Q: The target is a cupin from Burkholderiaceae: MHENEDGNETVDVNTYTSGDKAFQTGVFKSGPVREEIRSAPGYPYTELLVFLSGGAKFTSSDGNVVDAGPGDAVTLPKGWTGVFESSGYTKLYAVYDPEAPLHIGQ

The starting nanobody, numbered sequentially along its chain, is: QVQLVESGGGLVQAGGSLRLSCAASGATDGVYVMTWFRQAPGKEREFVAAVRSLEGGKTYLPSVKGRFTISRDNAKNTVYLQMSSLKPEDTAVYYCGGSVFYYGAKSEDIDYWGQGTQVTVSS

A: Every structure and binding effect here is computed rather than measured.

Q: Is the nanobody's Arg52→Ser + Tyr103→Trp variant predicted to strengthen or weaken binding?

A: To weaken it greatly, leaving no reliable pose. Arg52 in CDR2 lay against target Phe28. Tyr103 in CDR3 nestled among target Asp12, Phe28 and Tyr93 and hydrogen-bonded to Glu47 and Lys91. Tryptophan is bulkier and lacks that hydroxyl, while serine is much shorter than arginine, so either could be responsible.

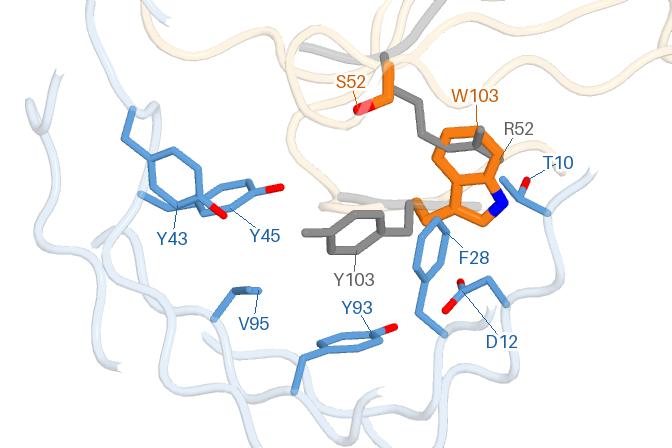
Arg52→Ser + Tyr103→Trp near target Asp12, Phe28 and Tyr93, with old side chains gray, new ones orange and target residues blue. Here and below, any dashes link polar atoms that lie close in one sampled model; the discussion ignores those that don't recur across predictions.

Q: Claim: the Gly56→Ser variant and the running best, still the starting design, bind about equally. True or false?

A: False; it is predicted to bind worse. This CDR2 position goes from grazing target Val33 to grazing Asn8 and Glu35. The pose shifts, and the binder's Tyr102 loses its hydrogen bond to the backbone of target Ala22. Serine apparently finds no firm partner to compensate.

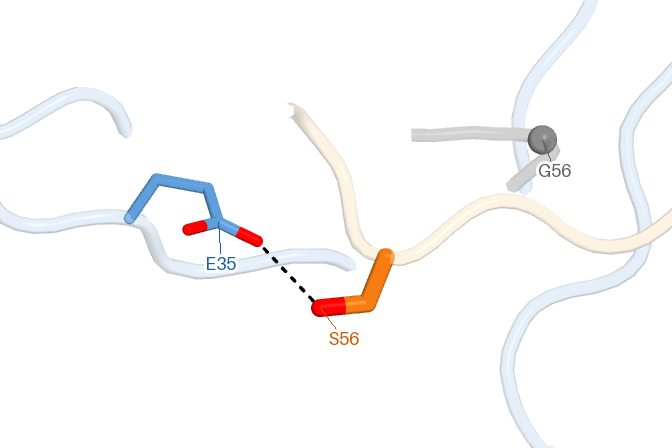
Gly56→Ser near target Glu35, with the old binder laid onto the new pose.

Q: Should Tyr32→Asp + Leu54→Ile + Tyr102→Pro be considered a downgrade?

A: Yes, a severe predicted downgrade, with no credible pose. Tyr32 in CDR1 hydrogen-bonded to target Asp97, Leu54 in CDR2 touched Tyr43 and Pro44, and Tyr102 in CDR3 bonded to Ala22, Gln24 and Asp97. Aspartate could repel Asp97, and proline has neither an aromatic ring nor a backbone NH, but the effects cannot be separated.

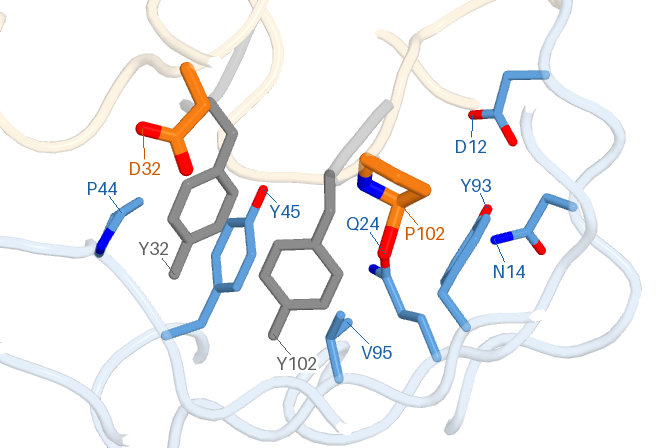
Tyr32→Asp and Tyr102→Pro near target Gln24, Tyr45 and Val95.

Q: Does Tyr32→Phe compromise binding relative to the running best?

A: Yes, badly, by prediction. The ring still touches target Tyr45, and now Pro44, but its packing and hydrogen bond with Asp97 disappear. The pose moves, breaking CDR3 bonds to target Ala22 and Gln24. Only a hydroxyl is removed, which suggests that it helps position the whole binder.

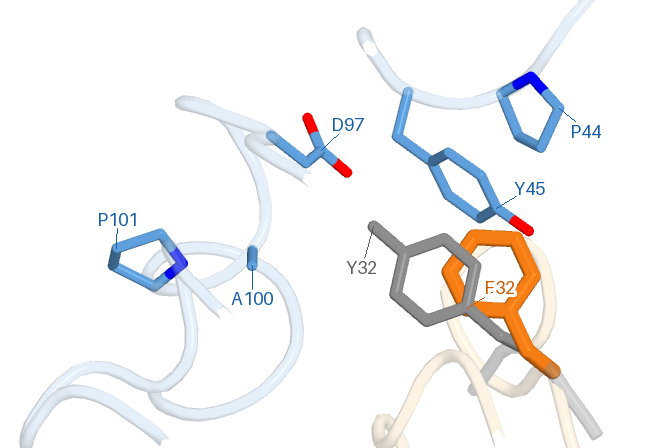
Tyr32→Phe beside target Pro44, Tyr45 and Asp97.

Q: Can Ser53→Trp + Leu54→Ile + Phe101→Ile be regarded as beneficial for engaging the target?

A: No, it is predicted to be detrimental. In CDR2, Trp53 adds target Pro41 to the existing Pro44 contact, and Ile54 keeps leucine's partners. In CDR3, Ile101 retains target Asn14 but loses Thr17 and Gln24. The binder's Tyr32 and Tyr102 also lose some packing, so the added bulk seems a poor trade.

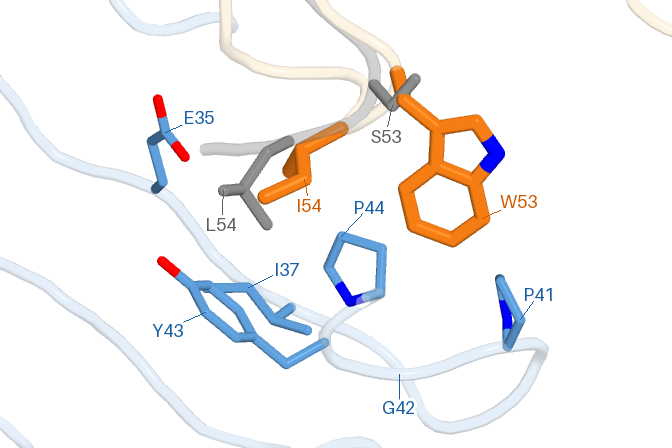
Ser53→Trp and Leu54→Ile near target Pro41, Tyr43 and Pro44, with the old binder laid onto the new pose.

Q: Is Tyr32→His + Tyr102→Thr predicted to strengthen or weaken binding?

A: To weaken it. His32 rests on target Pro44 and Tyr45 without bonding to Asp97. Thr102 only brushes Gln24, whereas tyrosine also lay against Ala22, Tyr45, Val95 and Asp97. Both are probably too short to do a tyrosine's work here, and new contacts from binder Glu55 in the shifted pose do not make up the loss.

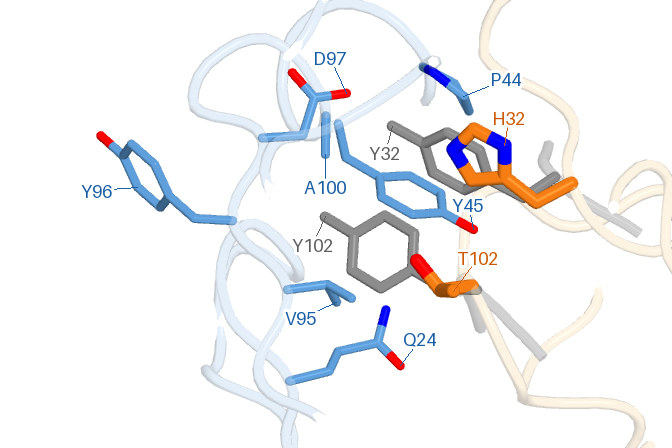
Tyr32→His + Tyr102→Thr near target Gln24, Tyr45 and Asp97.

Q: Claim: Val100→Ser binds about as well as the running best. True or false?

A: False; it is predicted to bind better and becomes the running best. Valine in CDR3 merely leaned on target Lys21. Serine hydrogen-bonds to it and keeps the backbone bond to Gln24, while binder Ala105 gains a backbone bond to target Asp12. A small polar side chain seems better suited to this charged neighbor.

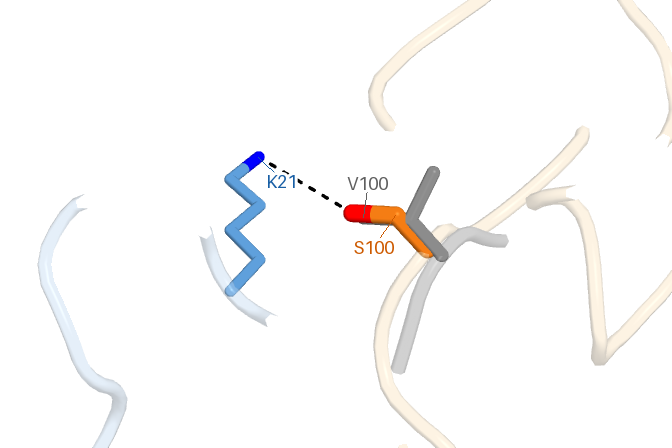
Val100→Ser beside target Lys21.

Q: With Ser100 carried forward, is Thr59→Ile + Tyr103→Gln a downgrade?

A: Yes, a large one in the predictions, which settle on no dependable pose. Thr59 in CDR2 touched target Glu3 and Thr10. Glutamine at 103 can hydrogen-bond, but may be unable to reach Glu47 and Lys91 or cover Phe28 and Tyr93 as the ring did. Isoleucine's loss of the threonine hydroxyl could also contribute.

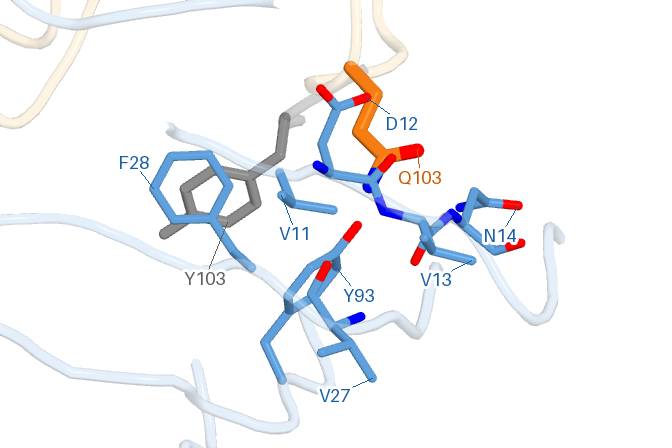
Tyr103→Gln near target Asp12, Phe28 and Tyr93, with the variant laid onto the earlier pose.

Q: Does Gly56→Ser + Lys58→Ile + Phe101→Gln compromise binding?

A: No, it is a predicted improvement, and all three are kept. In a shifted pose, Ser56 rests on target Val33 and hydrogen-bonds to Glu35 through both side chain and backbone. Ile58 in CDR2 has no lasting contact, where lysine skimmed the target's N-terminal stretch. Gln101 keeps Asn14 but gives up Thr17 and Gln24. Ser56 alone hurt earlier, so its value appears to depend on the surrounding residues.

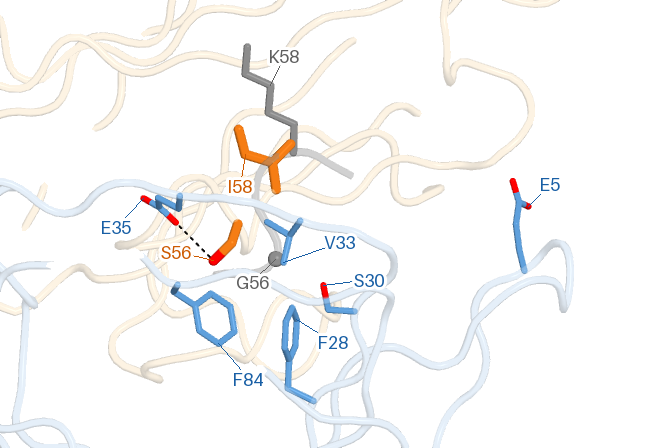
Gly56→Ser and Lys58→Ile near target Glu5, Val33 and Glu35.

Q: Can Ser56→Asn + Glu108→Gly be regarded as beneficial?

A: No, it is computed to be detrimental. Asn56 touches target Val33 and Glu35 and keeps the backbone bond, but the side-chain bond to Glu35 goes as the pose shifts. Serine's shorter reach may fit better. Position 108 in CDR3 makes no regular contact either way, though glycine could loosen the loop.

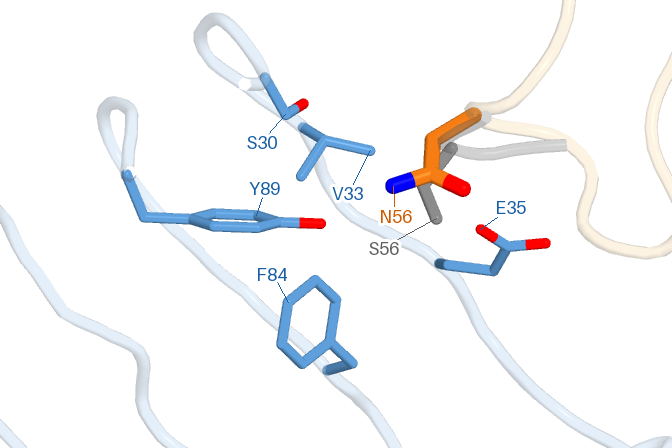
Ser56→Asn beside target Val33 and Glu35.

Q: Is Met34→Arg + Leu54→Lys + Gly104→Phe predicted to strengthen or weaken binding?

A: To weaken it sharply, with no trustworthy pose. Leu54 sat against target Glu35, Tyr43 and Pro44, a largely nonpolar spot that may not suit lysine. Gly104 in CDR3 just reached target Asp12, where a ring might not fit. Met34 in CDR1 had no stable contact, but arginine there could disturb the fold.

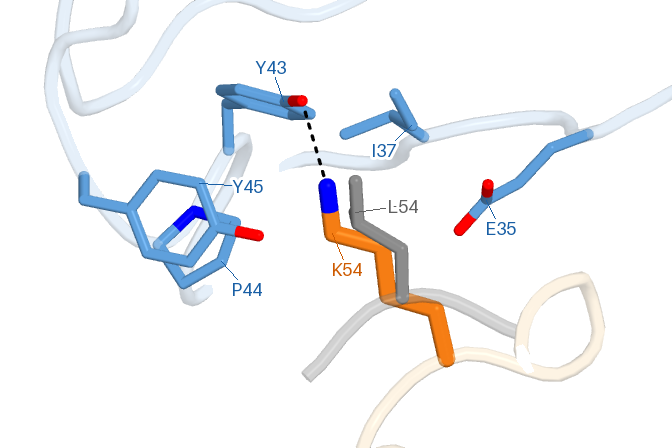
Leu54→Lys near target Glu35, Tyr43 and Pro44.

Q: Claim: Val31→Ile + Tyr32→Thr binds about as well as the running best. True or false?

A: False; predicted binding is far worse, and no convincing pose emerges. Val31 in CDR1 made no consistent contact, whereas Tyr32 touched target Tyr45 and Pro101 and bonded to Asp97. Threonine's hydroxyl is probably too near the backbone to substitute, although this trial does not isolate it.

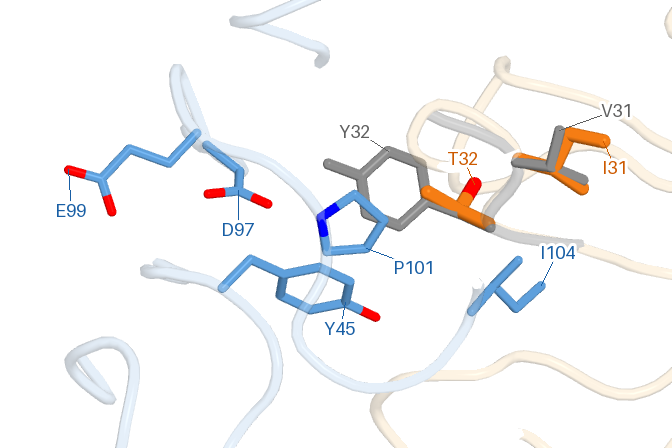
Val31→Ile + Tyr32→Thr near target Tyr45, Asp97 and Pro101, with the variant laid onto the earlier pose.

Q: Should Gly57→Ser be considered a downgrade?

A: Yes, a predicted downgrade. This CDR2 position makes fuller contact with target Phe28, while the binder's framework Pro62 loses Asn8. Those changes do not clearly explain the result; the loop may need glycine's flexibility.

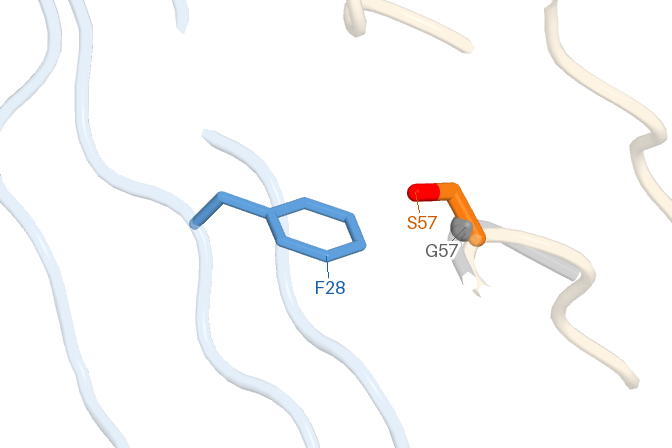
Gly57→Ser beside target Phe28.

Q: Does Glu55→Lys + Ala105→Ile compromise binding?

A: No, predicted binding improves, and this becomes the running best. Glu55 in CDR2 placed a negative charge near target Glu35. Lysine removes that repulsion and keeps the backbone bond, though it forms no salt bridge. Ile105 in CDR3 loses alanine's backbone bond to target Asp12, and binder Arg52 swaps a salt bridge with Asp12 for a hydrogen bond to Thr10. Charge relief is a plausible cause, but neither replacement is tested alone.

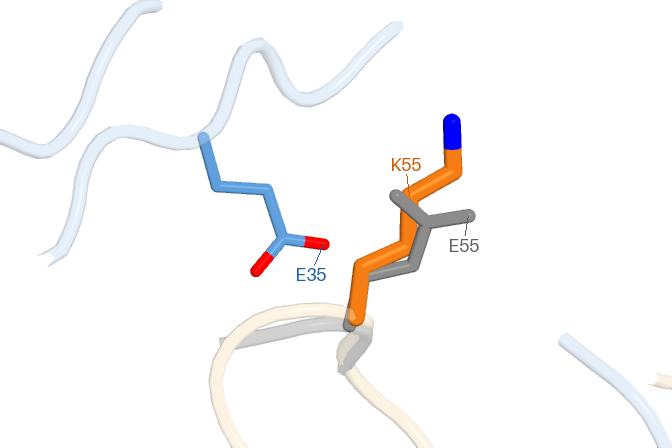
Glu55→Lys beside target Glu35.

Q: Can Tyr102→Arg + Asp111→Trp be regarded as beneficial?

A: No, it is predicted to be highly detrimental, yielding no reliable pose. Arginine is unlikely to reproduce the ring's fit against target Tyr45 and Val95. Tryptophan at 111 in CDR3 cannot form aspartate's salt bridge with target Lys21. Either loss could matter.

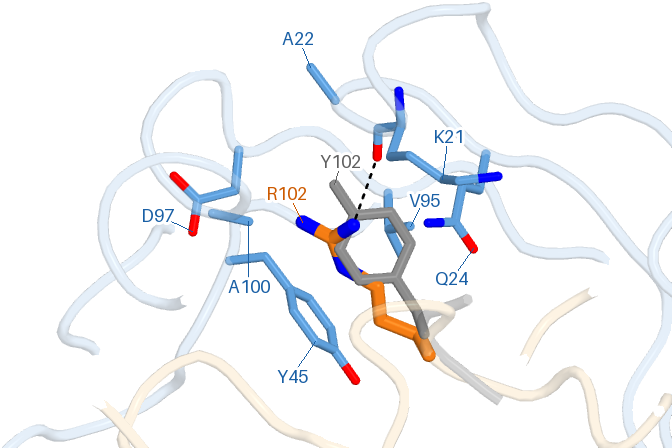
Tyr102→Arg among target Gln24, Tyr45, Val95 and Asp97.

Q: Is Tyr32→Trp + Ile58→Arg predicted to strengthen or weaken binding?

A: To weaken it greatly. Trp32 touches target Tyr45, Val95 and Asp97 but makes no hydrogen bond to Asp97. Arg58, unlike isoleucine, gains a salt bridge and a backbone bond with target Glu5. The pose shifts, however, pulling binder Arg52 off target Thr10 and Phe28. The new contacts apparently cannot repay the lost ones.

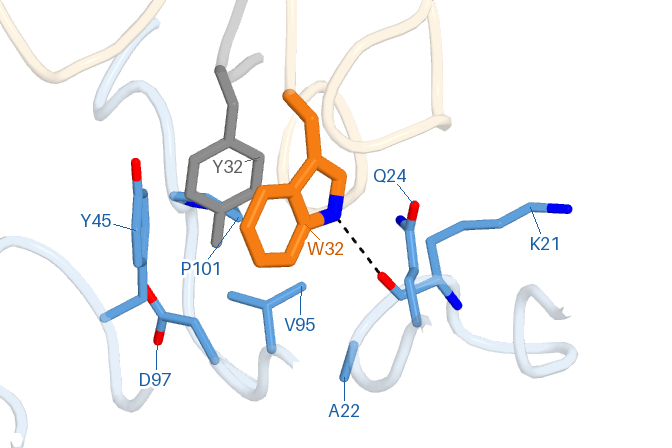
Tyr32→Trp near target Tyr45, Val95 and Asp97.

Q: Claim: Ser53→Leu + Lys55→Glu + Gln101→Leu binds about as well as the running best. True or false?

A: False; it is predicted to bind far worse. Leu53 loses target Pro44, and Leu101 trades a hydrogen bond with Asn14 for contact with Lys21. Glu55 leaves target Glu35 for Tyr43 and a salt bridge with Lys91, uncomfortably near Glu47. Binder Tyr32 comes away from target Tyr45 and Asp97, suggesting that these replacements together unseat the binder.

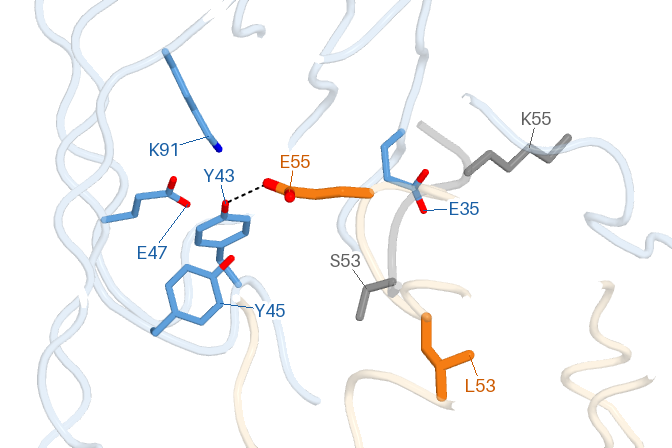
Ser53→Leu and Lys55→Glu near target Glu35, Glu47 and Lys91, with the old binder laid onto the new pose.

Q: Which design is best overall?

A: The one carrying Glu55→Lys + Gly56→Ser + Lys58→Ile + Val100→Ser + Phe101→Gln + Ala105→Ile. It is predicted to bind far better than the start, with a confidently modelled interface.

Its sequence is: QVQLVESGGGLVQAGGSLRLSCAASGATDGVYVMTWFRQAPGKEREFVAAVRSLKSGITYLPSVKGRFTISRDNAKNTVYLQMSSLKPEDTAVYYCGGSSQYYGIKSEDIDYWGQGTQVTVSS

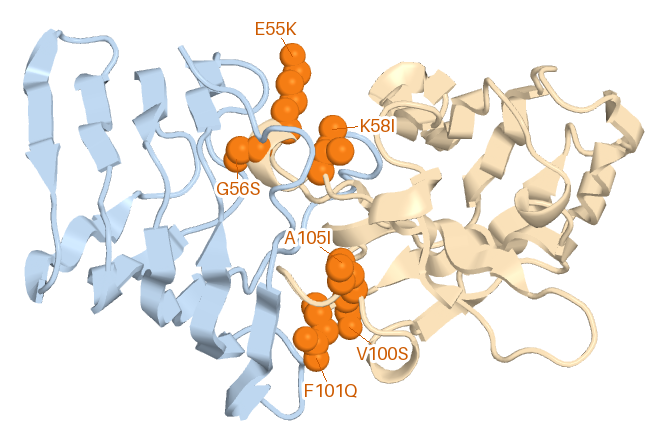
The final complex, with the target pale blue, the binder pale orange and side chains that differ from the start as orange spheres.

Q: What does this target want from a binder?

A: The predictions favor tyrosines that both pack and hydrogen-bond: Tyr32 at target Tyr45 and Asp97, Tyr102 between target Ala22, Gln24, Val95 and Asp97, and Tyr103 against target Phe28 and Tyr93, reaching Glu47 and Lys91. Every variant replacing one fares worse, though only Tyr32 is tested alone.

Around these, they favor polar side chains with matching partners: Ser100 and Asp111 for target Lys21, Gln101 for Asn14 and, in the right setting, Ser56 for Glu35. The best design also keeps Arg52 on target Phe28 and nonpolar Leu54 on Tyr43 and Pro44. The predictions argue against replacing Gly57 with serine and, less certainly because other replacements came along, against an acid at binder position 55 or bulk at 53 and 104. Extra contacts are not favored when they displace the tyrosines.